# Mutating a nanobody against a HicB family antitoxin

The starting design is a nanobody that sits across the helices and strands of a type II toxin-antitoxin system HicB family antitoxin.

Target sequence: MKLTVDIHKGEKFFIARVPELGVTTQGKTRQEAKKNLKEAVQLHLESMVEYMIEKGNVKFSNNRVISLSK

Starting nanobody: QVQLVESVGGLVQPGDSLRLSCAASGPDLIILLTAWFRQVPGKEREFVSHIFGSGKAGYADSVEGRFTISRDSAKRTVYLQMNTLAPEDTAAYYCAALAVLFDDGTVDEPYLSWGQGTLVTVSS

The two are predicted to dock like this:
């Protein structure tokens, strides 16, 4: 599954978002907004993976690897 | 694709220490976590430790207190400090990274990449 990256210019700033994750950032330039989005996506995905490990939905003990698709 | 290069392992005595490294190279992408696994021939690959980009780490019960995982984001390198080594720690050690390709139009599904493995032998 691929998530959507949407970057557009608002009134003062470029707005960058991944709607499926509910993540929105901004920047003075398109590149700055994208950089901020990358950092926010990383934090969000790390939190999801950490939660999955805590719940036991991800197991490392038997050489199996999860996909972050639903 | 991210490429992982592990340090050379070694032959050590019981009680010795050894530090492994795992250096990531490749395109600009997100690495969510890096992990170490080990495998004794004829057995399944066993989880050893992991570390997130945030620095949060976890350990298998068998190594907790003796091994320490750490990262140097500037070098894109993860280390495994192995102290108080015992013959039971003899194995091929593999690093693995869970990575996400971040492209202008999409964020791709995470994938796992593996290093080539490095042998650690603790003499009896």
């Amino acid at each position: 599954m691929k998530l959507t990256v949407d970057i557009h210019k608002g009134e003062k700033f470029f707005i960058a978002r991944v709607p499926e994750l509910g993540v929105t950032t901004q920047g003075k330039t398109r590149q700055e907004a994208k950089k901020n989005l990358k950092e926010a996506v990383q934090l969000h995905l790390e939190s999801m993976v950490e939660y999955m490990i805590e719940k036991g939905n991800v197991k490392f003990s038997n050489n199996r690897v999860i996909s972050l698709s639903k | 694709q991210v490429q992982l290069v592990e340090s050379v392992g070694g032959l050590v005595q019981p009680g010795d220490s050894l530090r492994l490294s795992c250096a990531a190279s490749g395109p600009d992408l997100i690495i969510l976590l890096t992990a170490w696994f080990r495998q004794v021939p004829g057995k399944e690959r066993e989880f050893v430790s992991h570390i997130f980009g945030s620095g949060k780490a976890g350990y298998a019960d068998s190594v907790e207190g003796r091994f320490t995982i750490s990262r140097d984001s500037a070098k894109r390198t993860v280390y495994l400090q192995m102290n108080t080594l015992a013959p039971e720690d003899t194995a091929a050690y593999y690093c693995a990274a869970l990575a996400v390709l971040f492209d202008d139009g999409t964020v791709d599904e995470p994938y796992l990449s593996w290093g080539q493995g490095t042998l650690v032998t603790v003499s009896s």

Numbering is sequential along each chain, without an antibody scheme. All structures and outcomes here are computed, and none has been checked by experiment.

The nanobody's CDR1 and CDR2 loops lie along the target helix bearing K38, Q42, E46 and E50. CDR3 pairs backbone to backbone with target L3 and V5 and places its F102 against the helix. Framework residues F37 and F47 meet target F60.

Each design mutates the incumbent, the best design so far, and is compared with it. Mutations always refer to the nanobody.

## Design 1: F52K + F102Y + T106Q

In CDR2, F52 lies against target E46, V49 and E50. In CDR3, F102 touches target K34, L37, K38 and V41, and T106 meets target K2. What do more polar replacements do?

Prediction: The modelled interface deteriorates, and no reliable pose emerges. Polar groups may suit the phenylalanines' partly hydrophobic sites poorly, but no single mutation can be blamed.

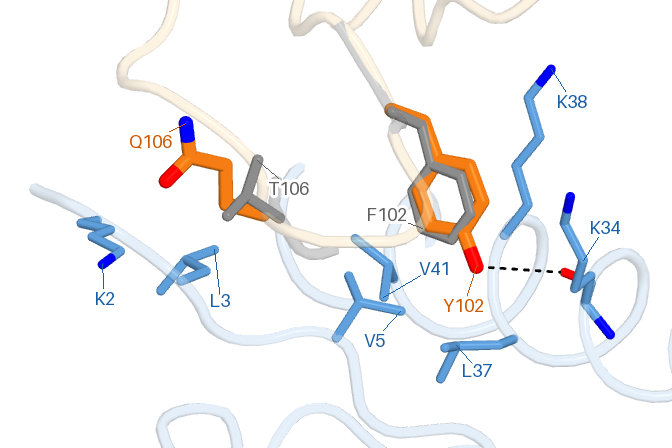
F102Y and T106Q near target K2, K34, L37, K38 and V41, with old side chains gray, new ones orange and target residues blue. Dashes in these pictures mark polar contacts in a single prediction; only those that persist from model to model count as bonds in the text.

## Design 2: D28Q + I31H + L112I

In CDR1, D28 forms a salt bridge with target K38, and the I31 backbone hydrogen-bonds to target Q42. CDR3's L112 grazes target V65. How does changing all three fare?

Prediction: The design is inferior by the score. Its placement is too uncertain for contacts to explain why.

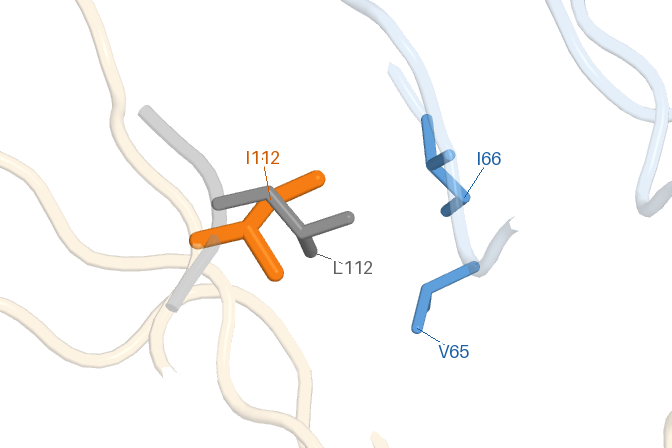
L112I beside target V65 and I66.

## Design 3: G105S + T106E + D108S + Y111Q

Within CDR3, G105 pairs with the backbone of target V5, T106 rests on target K2, D108 brushes target M1 and K2, and Y111 has no lasting contact. What follows from replacing them?

Prediction: The modelled interface improves greatly, making this the incumbent. S105 keeps the backbone pairing, E106 adds a salt bridge to target K2, and nanobody V107 reaches target V41. The charge pair or a steadier loop may help, though credit cannot be divided here.

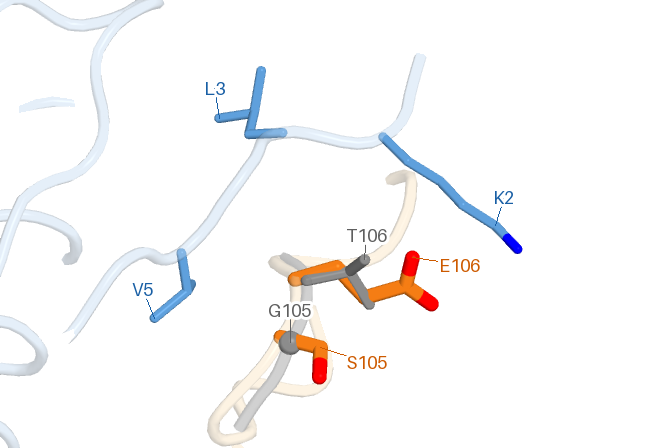
T106E and G105S alongside target K2, L3 and V5.

## Design 4: A57T

A57 in CDR2 makes no persistent target contact. Does threonine matter here?

Prediction: The score is essentially level, so alanine stays. T57 finds no partner either.

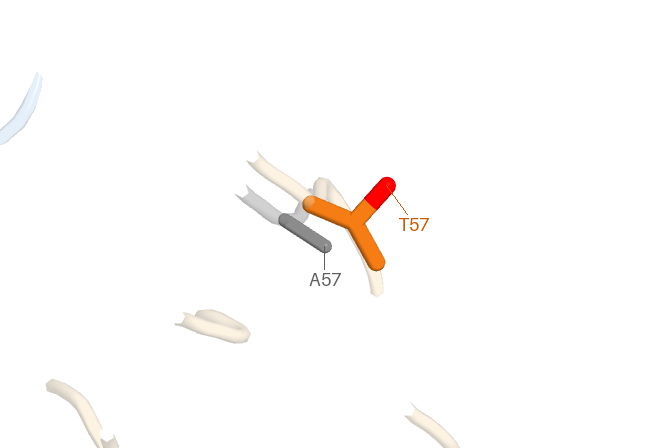
A57T, with no target residue near enough to draw.

## Design 5: L101I

CDR3's L101 also lacks a steady contact. What does its isomer do?

Prediction: Binding is predicted to be about the same, and the incumbent stands. I101 likewise stays clear of the target.

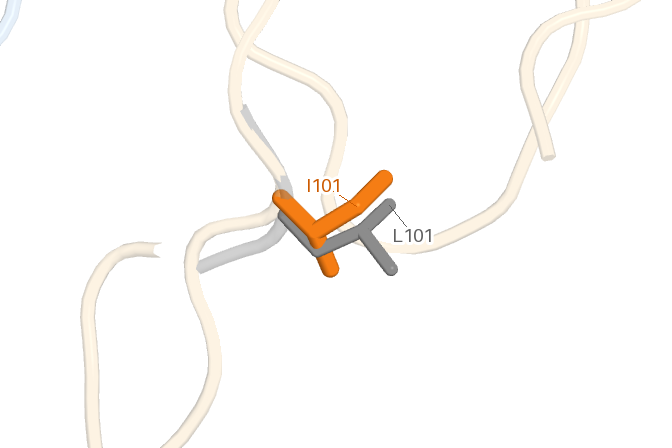
L101I, with no target residue within drawing range.

## Design 6: L101I + D103T + E106T

Alongside the contact-free L101, D103 skims target V5 and K34, while E106 holds the salt bridge to target K2. What happens when L101I accompanies the removal of both acids?

Prediction: This design is predicted to bind better and becomes the incumbent. T103 remains peripheral, and T106 touches target K2 without a salt bridge, so that bridge is dispensable. Since L101I alone is neutral, one or both threonines probably contribute.

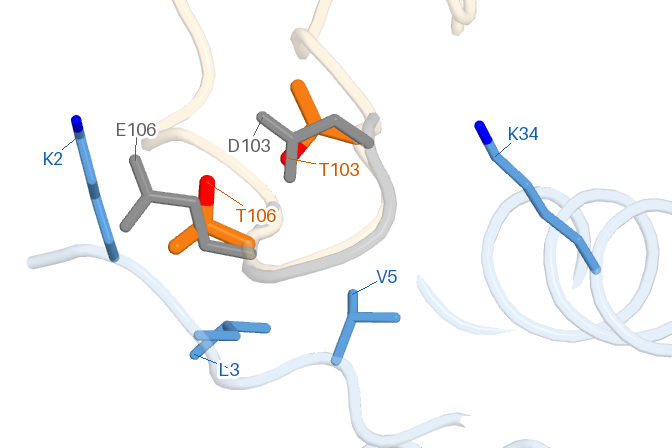
E106T and D103T near target K2, L3, V5 and K34.

## Design 7: I30T + G53L + S108T

CDR1's I30 rests against target K38 and Q42, the G53 backbone in CDR2 hydrogen-bonds to target E46, and S108 grazes target K2. How do these substitutions compare?

Prediction: The modelled interface deteriorates sharply. T30 hydrogen-bonds to target Q42 but leaves K38. L53 meets target Q42 and loses the E46 bond, while T108 leans on target K2. Lost hydrophobic cover or added bulk at the glycine may be responsible.

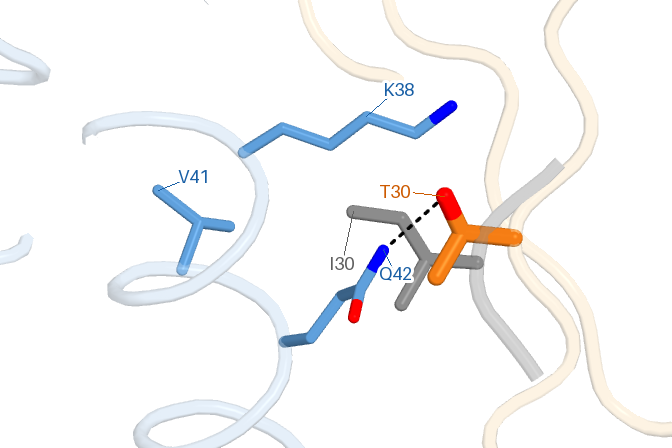
I30T facing target K38, V41 and Q42.

## Design 8: T103A

T103 has only glancing contact with target V5 and K34. What does trimming it do?

Prediction: Much worse binding is predicted. A103 grazes the same residues, so local contacts offer no explanation. Farther off, nanobody I31 loses its backbone hydrogen bond to target Q42, and G53 and S54 lose theirs to target E46. Threonine may help shape CDR3 and thereby seat the whole binder.

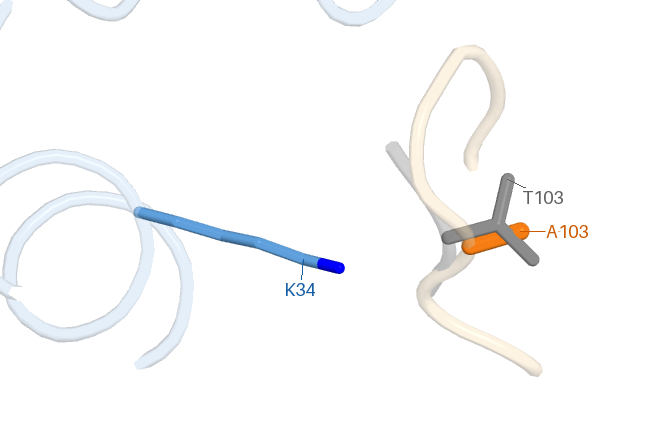
T103A next to target K34.

## Design 9: V107L

V107 pairs with the backbone of target L3 and nestles against target L3 and V41. How does a longer side chain fare?

Prediction: The modelled interface is about as good, and valine stays. L107 keeps the same contacts, suggesting room for either hydrophobic residue.

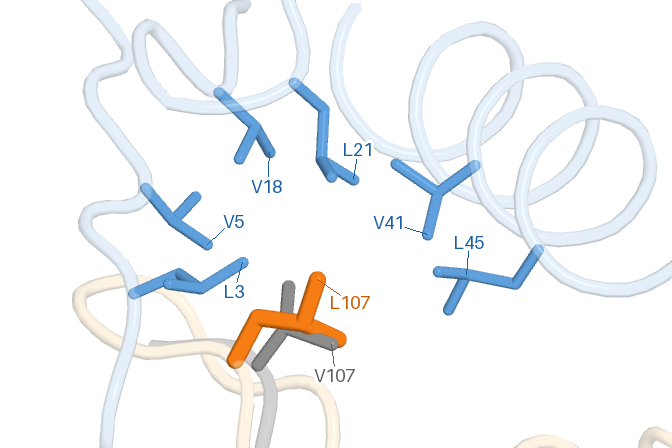
V107L among target L3, V5, V18, L21, V41 and L45.

## Design 10: D28G

In the incumbent, D28 no longer holds target K38 or any other steady partner. What does glycine do here?

Prediction: The design is superior by the score and takes over as incumbent. G28 only brushes target K38, but nanobody L32 shifts from target E46 to V49, and nanobody H50 gains target F60. A more flexible CDR1 may let the binder settle differently.

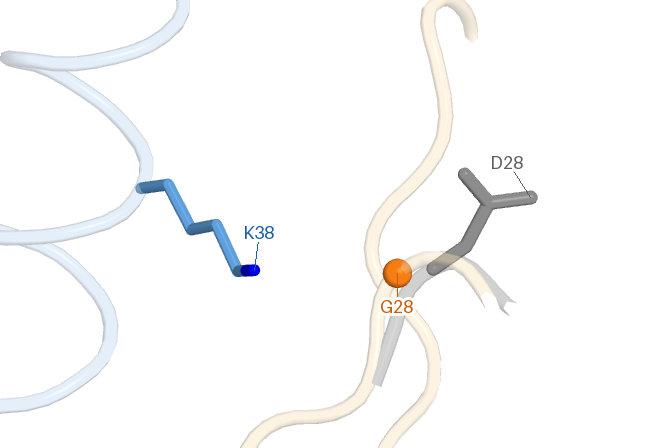
D28G near target K38.

## Design 11: K56G + F102M + D104E + T106M

CDR2's K56 now forms a salt bridge with target E54, and CDR3's D104 with target R30 and K34. F102 lies against target V5, K34, L37 and K38, and T106 against target K2. What comes of changing all four?

Prediction: The design is predicted to bind worse. M102 and E104 keep their predecessors' partners, but G56 loses its bridge and M106 slips off target K2. Those losses are plausible causes, though neither is isolated.

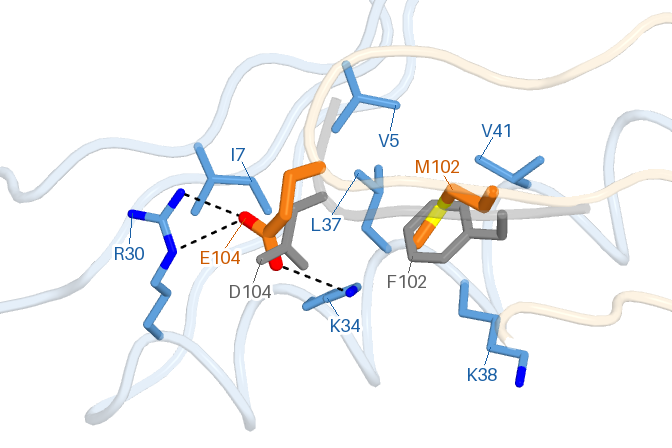
F102M and D104E near target V5, R30, K34, L37 and K38.

## Design 12: L98Y + F102Q + S108E

CDR3's L98 touches target V49, F102 spans target V5 and the helix, and S108 skims target K2. Do more polar side chains suit these sites?

Prediction: The result is inferior by the score. Y98 adds target I66 and L68, and E108 forms a salt bridge with target K2. Q102 hydrogen-bonds to the backbone of target K34 but leaves V5. Losing the aromatic ring may outweigh the additions.

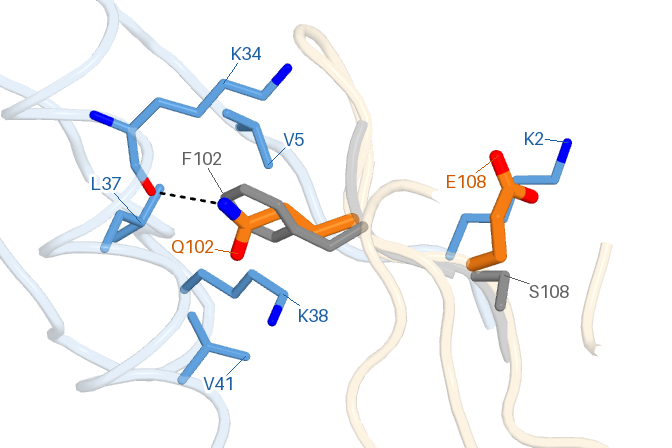
F102Q and S108E near target K2, K34, L37 and K38.

## Design 13: I30L

I30 lies against target K38 and Q42. Is leucine interchangeable with it?

Prediction: The modelled interface deteriorates. L30 keeps both partners, but nanobody L32 moves from target V49 back to E46, and nanobody S54 loses its hydrogen bond to target E50. Isoleucine's branching near the backbone may position the loop better.

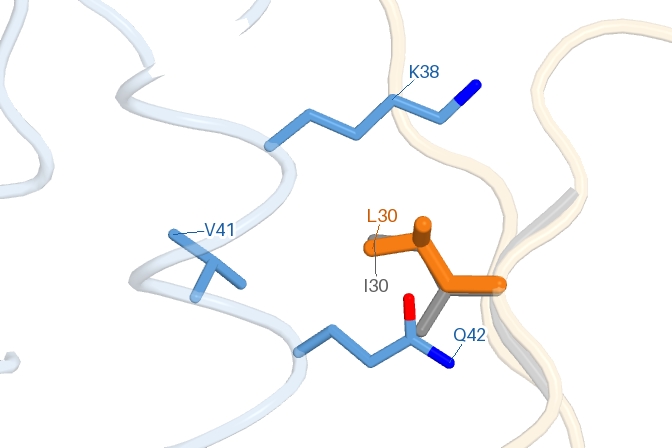
I30L against target K38, V41 and Q42.

## Design 14: I31V + D104G + E109D + L112R

I31 now grazes target Q42 and E46, and D104 bridges to target R30 and K34. In CDR3, E109 hydrogen-bonds to the backbone of target M1, and L112 touches target R64. What is the combined effect?

Prediction: The design is expected to bind far worse. V31 and D109 keep similar contacts, and R112 adds hydrogen bonds to the backbone of target S61 and R64. However, G104 forfeits both salt bridges, and nanobody F47 and H50 leave target F60, probably costly losses.

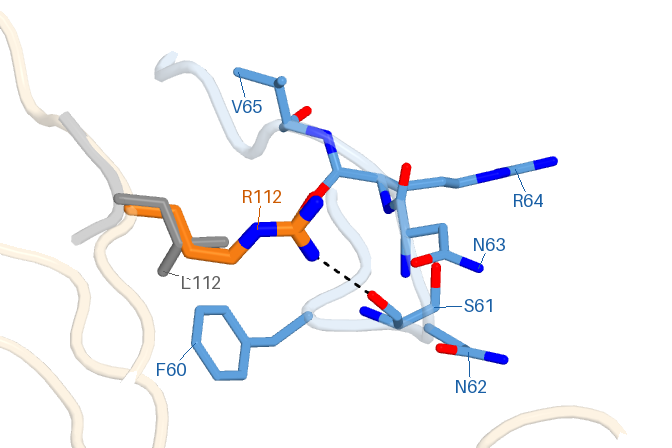
L112R beside target F60, S61, N63 and R64.

## Design 15: I30H + F102D + T106F

I30 covers target K38 and Q42, F102 meets target V5, K34, L37 and K38, and T106 touches target K2. How does an acid between those helix lysines fare, alongside two new rings?

Prediction: The score is far inferior, and the model finds no dependable pose. Placing a charge against target V5 and L37 may be costly, though the other mutations could contribute.

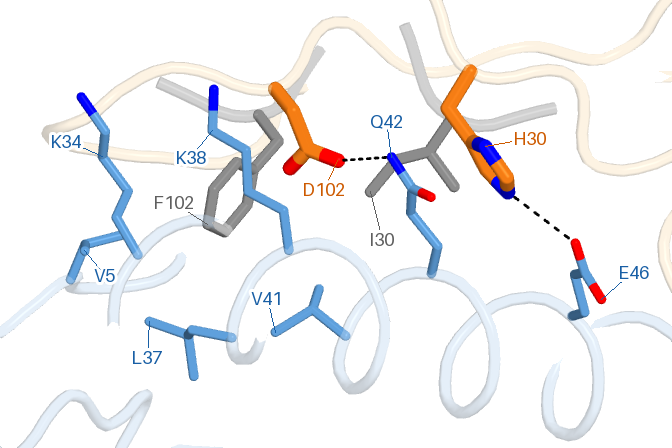
F102D and I30H near target V5, K34, L37, K38 and Q42.

## Design 16: S105Q

S105 hydrogen-bonds to target V5, backbone to backbone. Does a longer polar side chain matter?

Prediction: Predicted binding hardly changes, so serine remains. Q105 keeps the bond, which uses no side-chain atoms.

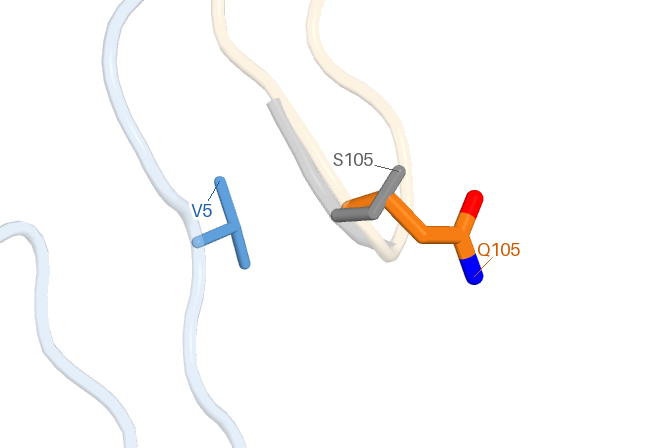
S105Q opposite target V5.

## Design 17: L33E + S54G + L98Y + T106I

CDR1's L33 touches target F60, S54 hydrogen-bonds to target E50, L98 meets target V49, and T106 meets target K2. What results from replacing these four?

Prediction: Worse binding is predicted. E33 trades target F60 for a hydrogen bond to the I66 backbone, and Y98 moves to target V65 and S67. G54 loses its bond, and I106 only skims the target strand. Disturbed hydrophobic packing is a likely contributor.

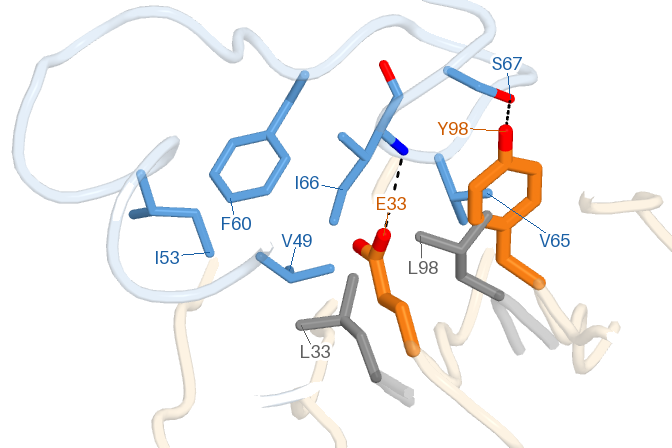
L33E and L98Y near target V49, F60, V65, I66 and S67.

## Design 18: I30H + A35L + S105M

I30 sits on target K38 and Q42, CDR1's A35 touches target F60, and S105 pairs with target V5. What do these replacements bring?

Prediction: The modelled interface deteriorates markedly. L35 and M105 keep their partners, but H30 scarcely reaches its own, and nanobody H50 loses target F60. Position 30 is a suspect, given that I30L alone is unfavorable, although L35 may also crowd its neighbors.

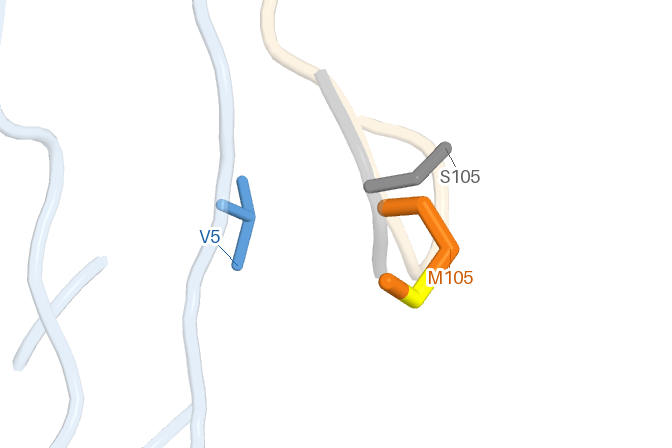
S105M beside target V5.

## Design 19: S105G

S105 holds target V5 through its backbone. What happens with no side chain?

Prediction: The design is inferior by the score, although G105 keeps the bond. Since serine and glutamine perform alike, glycine's flexibility may make the strand pairing less stable.

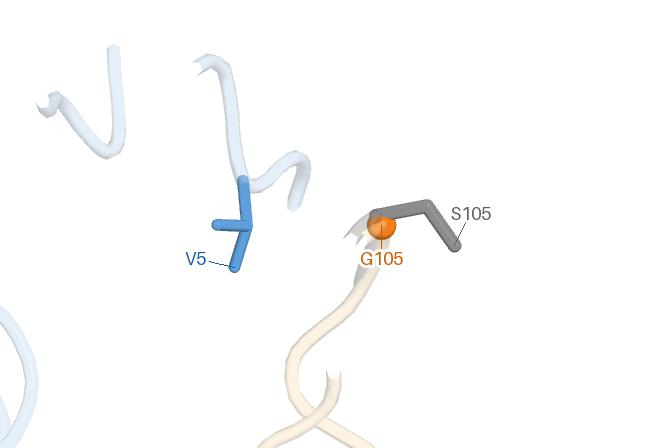
S105G across from target V5.

## What this target wants from a binder

The best overall is design 10, far superior to the start by the score and with a confidently modelled interface. It carries D28G + L101I + D103T + G105S + D108S + Y111Q.

Final nanobody: QVQLVESVGGLVQPGDSLRLSCAASGPGLIILLTAWFRQVPGKEREFVSHIFGSGKAGYADSVEGRFTISRDSAKRTVYLQMNTLAPEDTAAYYCAALAVIFTDSTVSEPQLSWGQGTLVTVSS

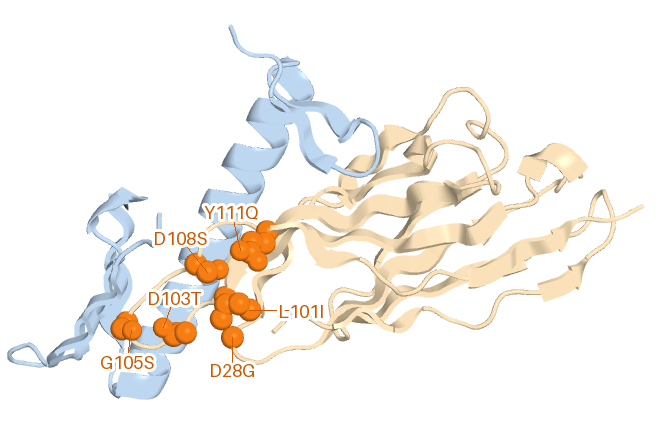
The final complex, with the target pale blue, the nanobody pale orange and side chains that differ from the start as orange spheres.

The predictions favor a CDR3 that pairs with target L3 and V5, with serine or glutamine at nanobody position 105 and valine or leucine at 107. Single mutations also favor isoleucine over leucine at 30, threonine over alanine at 103, and glycine over aspartate at 28.

Evidence from combined mutations, which is less direct, supports keeping nanobody F102 against target V5, L37 and the neighboring lysines, and L33, F37, F47 and H50 around target F60. It also supports an acid at 104 for target R30 and K34, and lysine at 56 for target E54.

The predictions argue against glycine at 105, polar replacements at 30 or 102, and trading hydrophobic packing for extra hydrogen bonds or salt bridges.